# Reading a minibinder interface, one substitution at a time

The surface covered in this study belongs to a putative pterin-4-alpha-carbinolamine dehydratase and spans a helix, the exposed edge of a beta sheet and the neighboring loops. A 64-residue minibinder lies across it.

Target sequence: MSTLTVDELVRKKCSPCEGGIPPVPADEARALLTHIEGWKLADDGTRIKRSWTAKNFMAAIDFFNKVAELAEQDGHHPDLHLEGYRNVSIELWTHAIGGLSENDFILAAKINQLPIKIKK

Starting binder: QDIDDVTITIRSEPAGDGIFRYTLTLRRRGRRYRKTIYYTDEERADAYRIFMRLIRRFAERVRQ

Predicted starting complex, target first:
Amino acid sequence: MSTLTVDELVRKKCSPCEGGIPPVPADEARALLTHIEGWKLADDGTRIKRSWTAKNFMAAIDFFNKVAELAEQDGHHPDLHLEGYRNVSIELWTHAIGGLSENDFILAAKINQLPIKIKK
Amino acid sequence: QDIDDVTITIRSEPAGDGIFRYTLTLRRRGRRYRKTIYYTDEERADAYRIFMRLIRRFAERVRQ
Repeated sequence: MSTLTVDELVRKKCSPCEGGIPPVPADEARALLTHIEGWKLADDGTRIKRSWTAKNFMAAIDFFNKVAELAEQDGHHPDLHLEGYRNVSIELWTHAIGGLSENDFILAAKINQLPIKIKK
Repeated sequence: QDIDDVTITIRSEPAGDGIFRYTLTLRRRGRRYRKTIYYTDEERADAYRIFMRLIRRFAERVRQ
């Protein structure tokens, strides 16, 4: 896992993560994130998050719909946040282990490929 | 402006003993709707689909 490229991540499919598997350590998460544009590790090392300023409200909603479609396909469901009608953020973590799994990085890489109209 | 006061949130958190809590918050012009679903792993997809349907209906009202 620790040296996976973005190309490798987007070809993978999320799989169920059983409890008892140790979370991805913070150093390994940071290494993966150097290649996954825009995602930041939370201070406690248990989540990753990316934010966008969408062009307008419907651009944000269109993006959410695409993210939800991806979540359905891969069986891994991010937290979604819209504030100020167009300020979007997505947060990823794995509930079963209380931290980060490979699924979180797979989905982050796939989310980066989704179209979103951005405010210029 | 009216549209600037729009918030949509799906937030997940553990609720103990293998149970999880999804909370949907929809807010516009000071009016807030909040729905919480407690679920096990096998129920997560259903809870998420419910919330996405509510978000889409809310978004249609905001458009109008």

Every structure and binding verdict here comes from computation, with no experimental measurement behind it. Each candidate is built on the running best and compared with it. Substituted residues always belong to the binder, and the partners they touch belong to the target.

## Candidate 1: I8G

Ile8, in the binder's first strand, packs against target Phe64 and Leu82 and forms a backbone hydrogen bond with Leu82. Grafting I8G onto the starting design is predicted to loosen its grip sharply.

The pose shifts, Gly8 pairs with target Gly84 instead, and binder Val6 loses its backbone bonds. Glycine is flexible and has no side chain, so the strand probably loses a hydrophobic anchor that holds it in register.

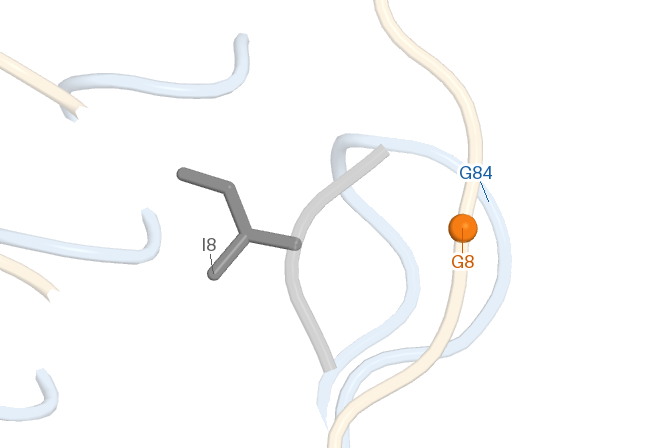
I8G near target Gly84, with the old binder overlaid on the new pose; in close-ups, old side chains are gray, new ones orange and target residues blue. In every panel, a dashed line is a polar contact in that particular model; the text goes by what most predictions agree on, which may be fewer bonds.

## Candidate 2: T9H

Thr9, next along the strand, hydrogen-bonds to target His81. T9H is likely an improvement in predicted binding, and it becomes the running best.

His9 keeps the bond and also packs against target His81 and Glu83, while binder Arg11 gains contact with His81. The ring plausibly covers more of this polar face of the sheet.

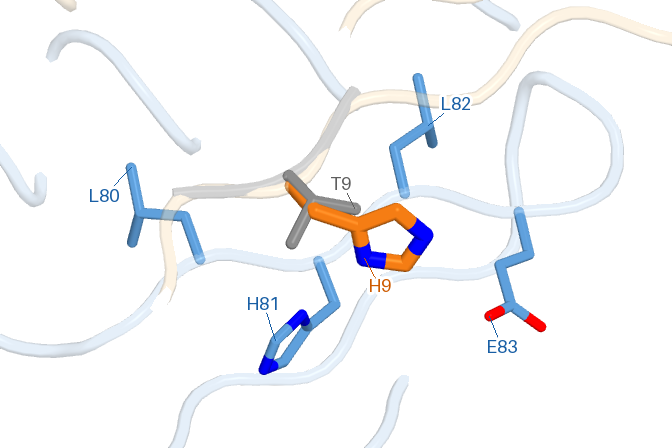
T9H beside target Leu80, His81, Leu82 and Glu83.

## Candidate 3: E13D + F20Y + R44K

Glu13 grazes target Trp93, Phe20 in the second strand rests on His95, and helical Arg44 hydrogen-bonds to His77 and the Gly75 backbone. With all three substitutions applied, modelled binding is maintained, and the running best stays.

Asp13 and Tyr20 keep the old contacts. Lys44 packs on His77 without either hydrogen bond, suggesting those bonds are dispensable here.

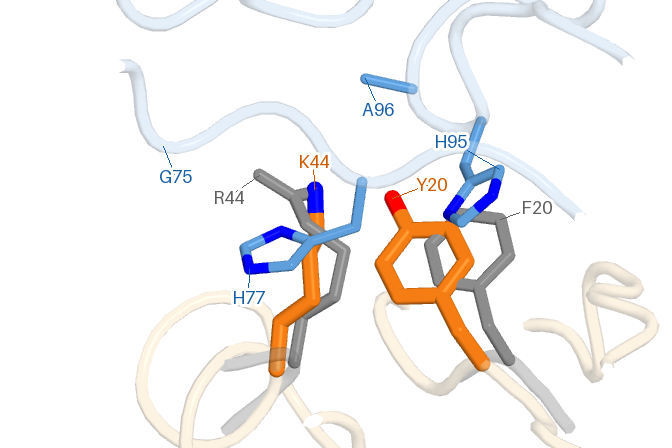
R44K and F20Y with target Gly75, His77, His95 and Ala96.

## Candidate 4: M52E

Met52, on the binder's helix, packs against target Phe64 and Ala68. Grafting M52E onto the running best is expected to weaken its grip severely.

No reliable pose emerges, so new contacts cannot be read. A likely cause is the cost of stripping water from a carboxylate to bury it against nonpolar residues.

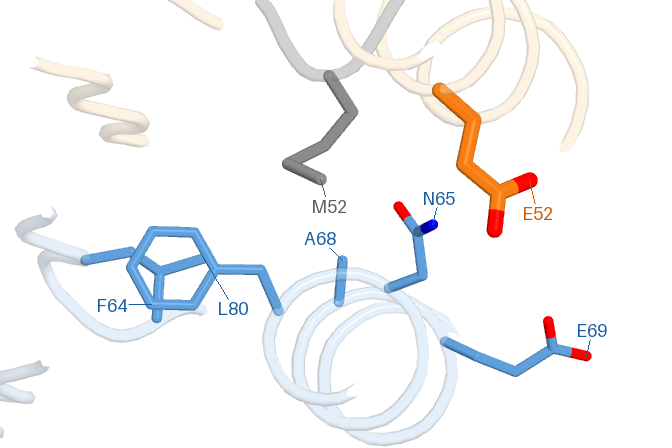
M52E with target Phe64, Asn65, Ala68, Glu69 and Leu80.

## Candidate 5: V6Y + T7F + A45Y

Val6, in the opening loop, contacts target Phe57 and Tyr85. Thr7 rests on Glu83, and helical Ala45 brushes Glu72 and His77. The trio is likely a major setback for computed binding.

Tyr6 switches its backbone bond from Tyr85 to Gly84, Phe7 stays on Glu83, and Tyr45 meets His77. Binder residues 9, 11 and 12 each lose a contact. The added bulk may unseat the strand, though no single substitution can be blamed.

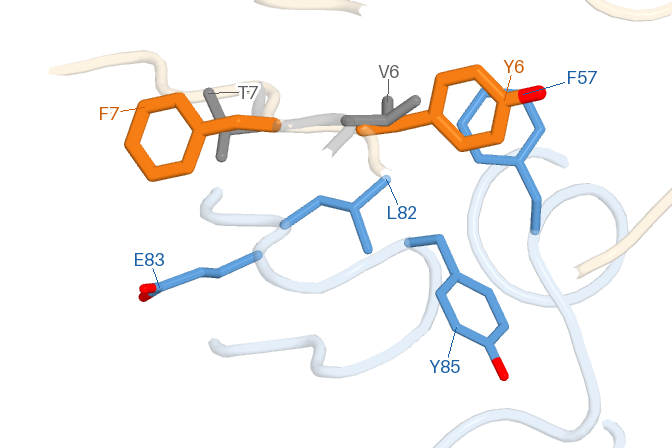
V6Y and T7F with target Phe57, Leu82, Glu83 and Tyr85.

## Candidate 6: A45L

Ala45, only lightly touching target Glu72 and His77, now changes alone. With A45L applied, predicted binding is reduced.

Leu45 packs against Glu72. A greasy side chain beside a carboxylate may hinder its hydration while offering little in return.

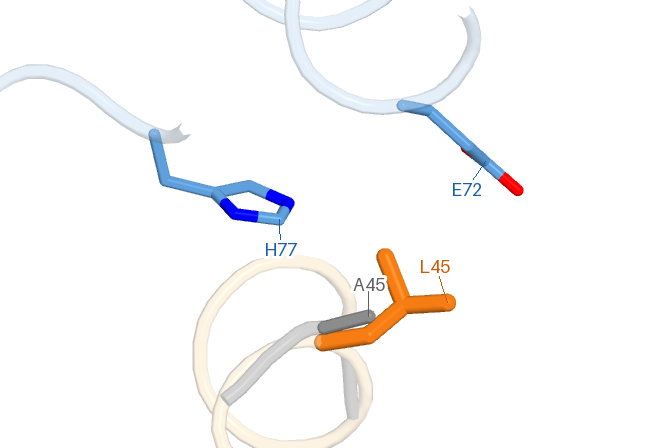
A45L near target Glu72 and His77.

## Candidate 7: F20Y

Phe20 lies against target His95. Grafting F20Y alone onto the running best leaves its modelled grip essentially unchanged, and it is not kept.

Tyr20 packs the same way, so the ring appears to make the contact, with the hydroxyl adding little.

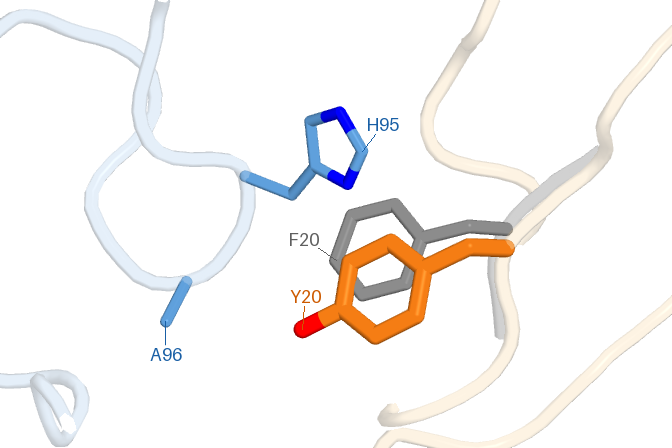
F20Y beside target His95 and Ala96.

## Candidate 8: R44Q + R49K + R56Y

Along the binder's helix, Arg44 bonds to target Gly75 and His77, Arg49 forms a salt bridge with Glu72, and Arg56 hydrogen-bonds to Asn65. Replacing all three is likely a setback for predicted binding.

Lys49 preserves the bridge, but Gln44 merely packs on His77 and Tyr56 scarcely reaches Asn65. Since candidate 3 tolerates losing the Arg44 bonds, position 56 is a reasonable, unproven suspect.

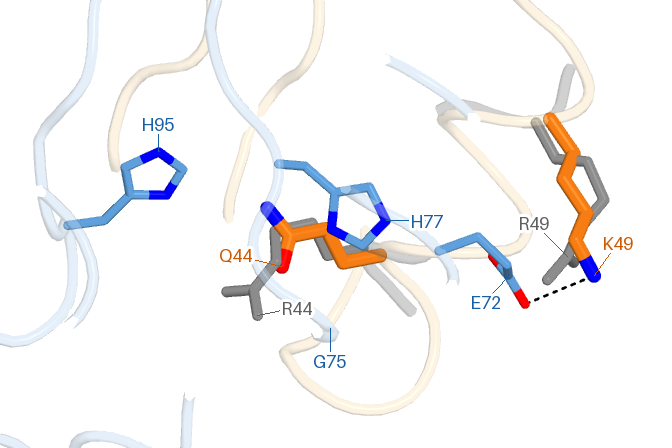
R44Q and R49K with target Glu72, Gly75, His77 and His95.

## Candidate 9: I3M + V6N + A59R

Loop residue Ile3 grazes target Tyr85, Val6 contacts Phe57 and Tyr85, and Ala59, late in the helix, sits against Phe57 and Ile61. With these substitutions applied, computed binding is greatly reduced.

Met3 remains peripheral and Asn6 keeps valine's partners. Arg59 trades Phe57 for Met58 and forms a salt bridge with target Asp62, while binder Ser12 and Arg56 lose hydrogen bonds. Two polar groups may suit this hydrophobic patch poorly.

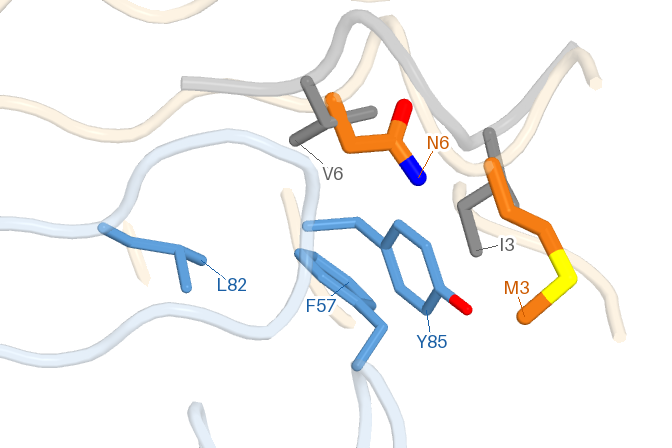
V6N and I3M with target Phe57, Leu82 and Tyr85.

## Candidate 10: I3F + D4W + A59F

Ile3 and Asp4 lie by target Tyr85, and Ala59 by Phe57 and Ile61. Grafting these three aromatics onto the running best is predicted to loosen its grip greatly.

Phe3 reaches Phe57, Trp4 rests on Tyr85 and Phe59 adds Met58, but binder Met52 loses target Phe64. Bulk at position 59 could be levering the helix away, although this combination cannot establish that.

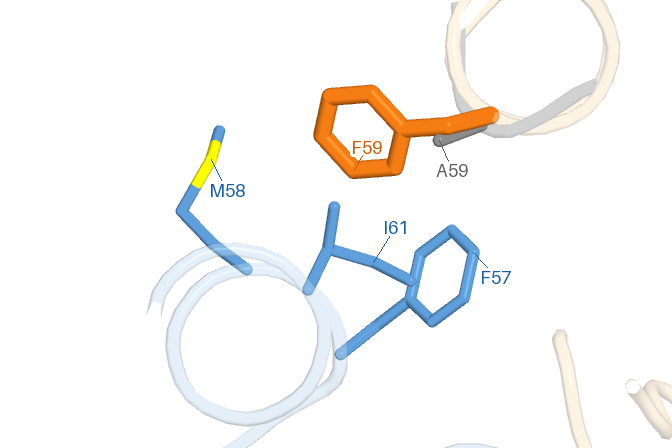
A59F against target Phe57, Met58 and Ile61.

## Candidate 11: I3L + S12T + R56L

Ile3 skims target Tyr85 and Arg56 bonds to Asn65. Ser12, in the first strand, hydrogen-bonds to Arg47, Asp79, Trp93 and His95. This set is likely a setback in modelled affinity.

Leu3 packs on Tyr85, Leu56 cannot bond to Asn65, and Thr12 keeps hydrogen bonds only with Asp79. Binder Tyr39 also loses its bond to His95. Threonine's extra methyl may disturb a tight polar network.

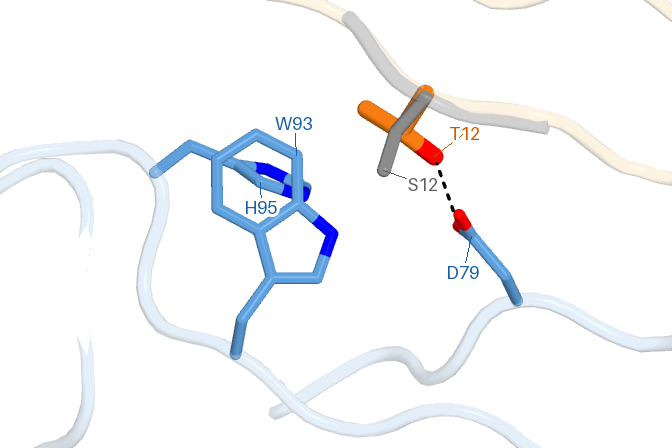
S12T among target Asp79, Trp93 and His95.

## Candidate 12: Y22K

Tyr22, in the second strand, makes only glancing contact with target His77, Asp79 and His95. With Y22K applied, binding is expected to be reduced.

Lys22 stays marginal, while binder Ser12 loses its bond to Trp93 and binder Tyr48 leaves Leu80. The ring may support neighboring binder residues that make the direct contacts.

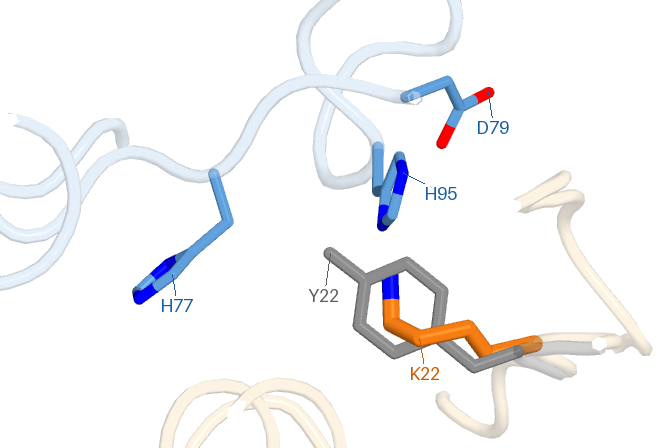
Y22K near target His77, Asp79 and His95.

## Candidate 13: R63K

Arg63, at the helix's end, leans on target Met58. Grafting R63K onto the running best leaves its predicted grip about the same, so arginine stays.

Lys63 makes the same contact, presumably because either long aliphatic stem will serve.

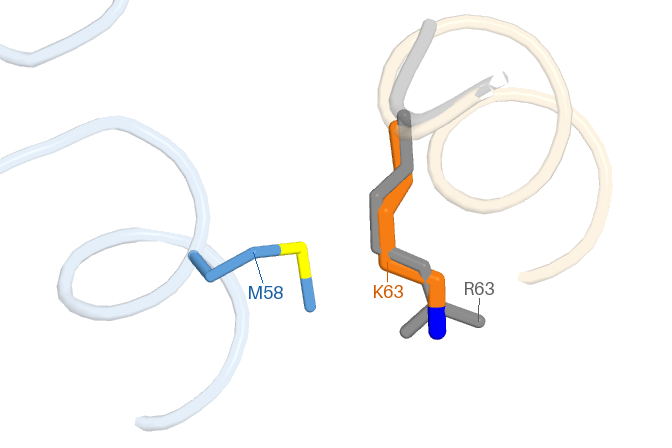
R63K beside target Met58.

## Candidate 14: I3Y + H9Y + A45E

Ile3 brushes target Tyr85, His9 bonds to His81 and packs on Glu83, and Ala45 lies near Glu72 and His77. Together the substitutions are likely a large setback for computed binding.

Tyr3 packs on Phe57 and Tyr85, and Tyr9 bonds to Glu83 rather than His81. Glu45 puts a negative charge close to Glu72, making repulsion a plausible contributor.

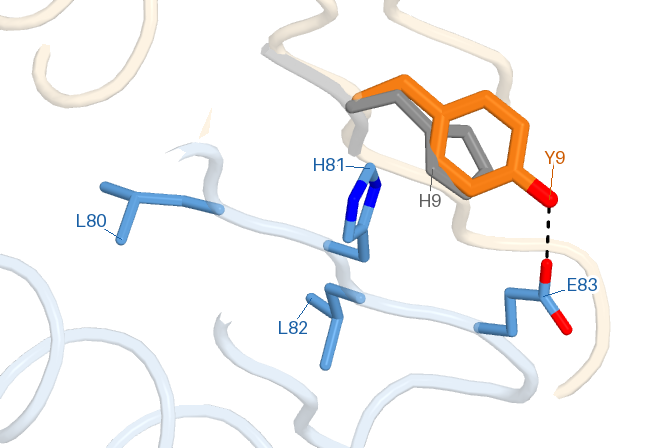
H9Y with target Leu80, His81, Leu82 and Glu83.

## Candidate 15: I3L + A45S + Y48F

Ile3 and Ala45 touch the target only lightly. Helical Tyr48 packs against Ala68, His77, Pro78 and Leu80 and bonds to the Pro78 backbone. With these substitutions applied, predicted binding is maintained, and none is carried forward.

Leu3 packs on Tyr85, Ser45 bonds to Glu72, and Phe48 retains the packing without the hydrogen bond. Either that bond matters little or the gains offset it.

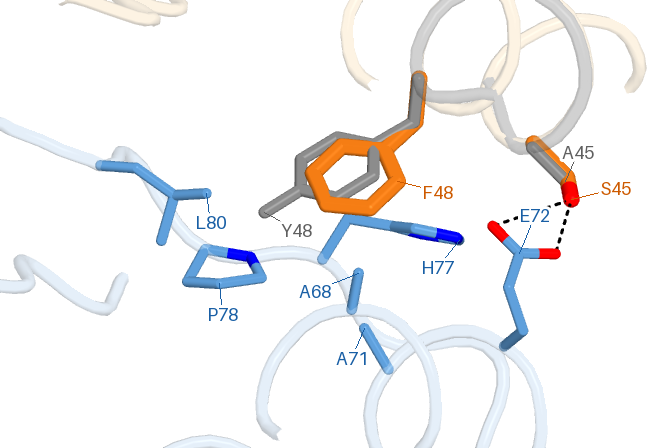
Y48F and A45S with target Ala68, Ala71, Glu72, His77, Pro78 and Leu80.

## Candidate 16: D4M + I10L + M52Y

Asp4 rests on target Tyr85, strand residue Ile10 packs and pairs with Leu80, and Met52 contacts Phe64 and Ala68. Grafting this set onto the running best improves its modelled grip, and all three are carried forward.

Met4 and Leu10 keep the same partners. Tyr52 packs against Phe64, Asn65, Ala68 and Leu80 and hydrogen-bonds to Asn65 and the backbone at Phe64 and Asn65, while binder Tyr48 gives up Leu80. An uncharged ring with a polar tip seems well matched to this site, but no candidate isolates its contribution.

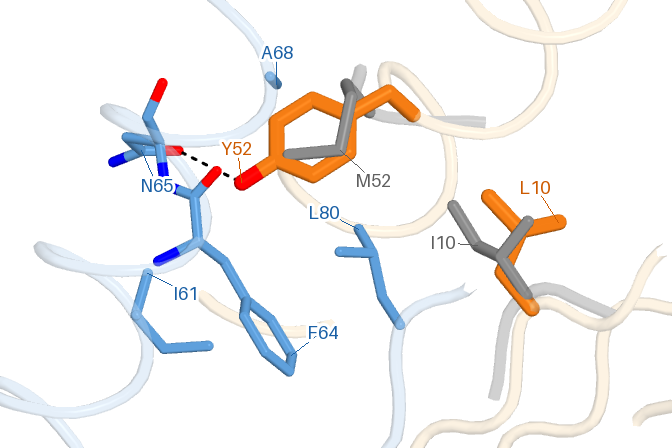
M52Y and I10L with target Ile61, Phe64, Asn65, Ala68 and Leu80.

## Candidate 17: S12T + A45S + R56A

Ser12 now bonds to target Arg47, Asp79 and Trp93, Ala45 grazes His77, and Arg56 bonds to Asn65. The combination is likely a severe setback in predicted affinity.

Thr12 again keeps hydrogen bonds only with Asp79, Ala56 has no stable contact, and binder Ile8 loses Phe64. Ser45 bonds to Glu72, as in candidate 15 where it is tolerated, so suspicion falls on positions 12 and 56.

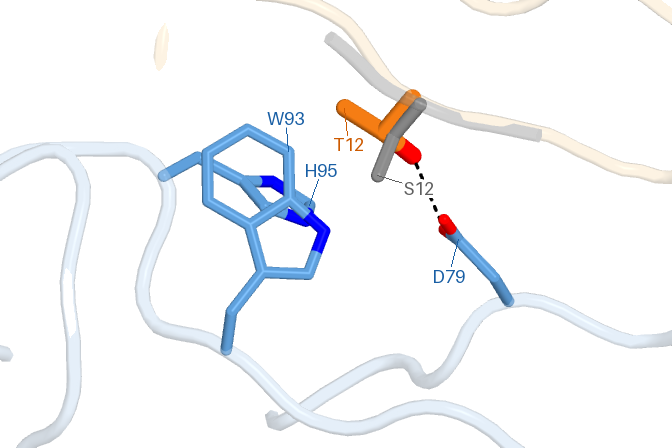
S12T with target Asp79, Trp93 and His95.

## Candidate 18: D41E

Asp41, early in the helix, just brushes target His95 and Ala96. With D41E applied, computed binding is maintained, and aspartate stays.

Glu41 still skims His95, and binder Arg44 stops packing on His77. Lengthening an acid at the rim apparently matters little.

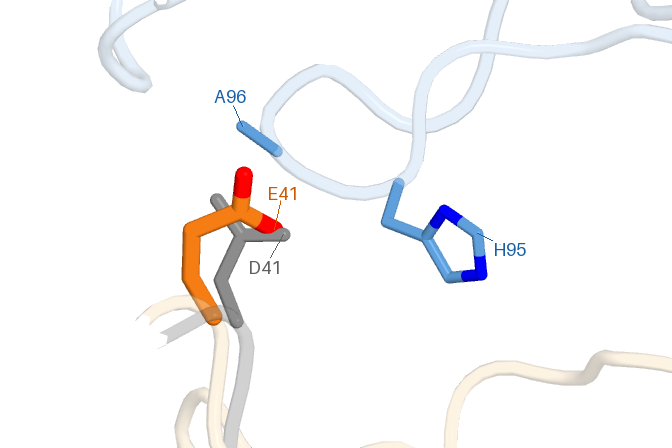
D41E near target His95 and Ala96.

## Candidate 19: A45L

In the current running best, Ala45 makes slight contact with target His77. Grafting A45L onto it is predicted to loosen its grip.

Leu45 gains no real packing, while binder Arg44 stops packing on His77 and binder Tyr48 loses Pro78. Leucine seems to disturb its neighbors, and the result echoes candidate 6.

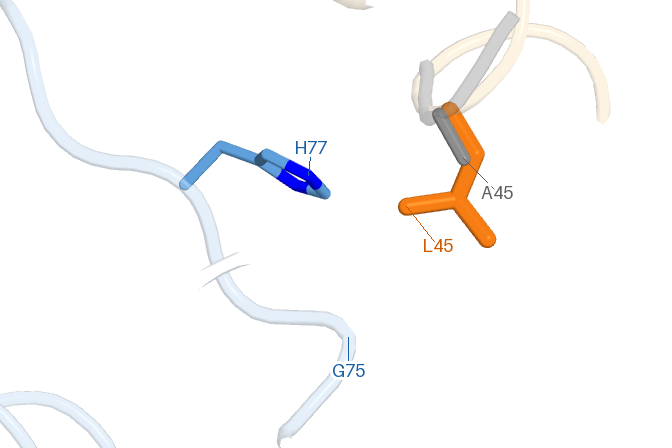
A45L near target Gly75 and His77.

## What this target wants from a binder

The best design overall is candidate 16, carrying D4M + T9H + I10L + M52Y. It has a confidently modelled interface and is predicted to bind far better than the starting design.

Final binder: QDIMDVTIHLRSEPAGDGIFRYTLTLRRRGRRYRKTIYYTDEERADAYRIFYRLIRRFAERVRQ

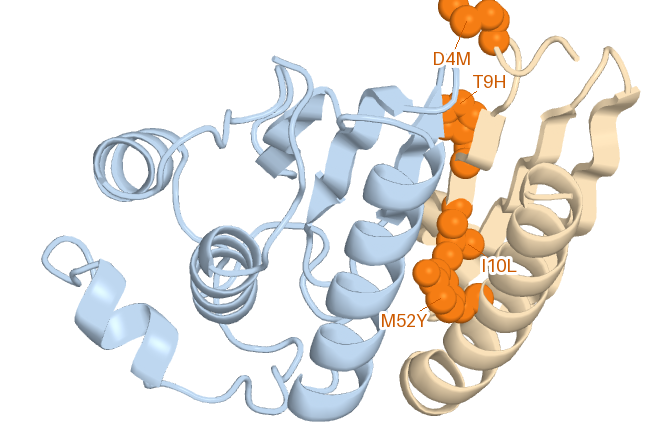
The final complex, with the target pale blue, the binder pale orange and side chains that differ from the start as orange spheres.

The predictions favor a binder strand paired with the target's sheet edge, with hydrophobic side chains at positions 8 and 10 against target Phe64, Leu82 and Leu80. Histidine at 9 suits target His81 and Glu83, and serine at 12 appears to fit the polar site around Asp79 and Trp93. Aromatic rings at 20 and 22 are favored near target His95.

On the helix, they favor an aromatic ring at 48, an uncharged side chain such as tyrosine at 52, and a small residue at 45. Arginine at 56 for target Asn65, and compact nonpolar residues at 6 and 59 for Phe57, also look preferable, though that evidence comes only from combined substitutions. Positions 41, 44 and 63 tolerate conservative swaps.

The predictions argue against glycine at 8, lysine at 22, an acid at 52 and leucine at 45, and more tentatively against a negative charge near target Glu72 or added bulk around Phe57.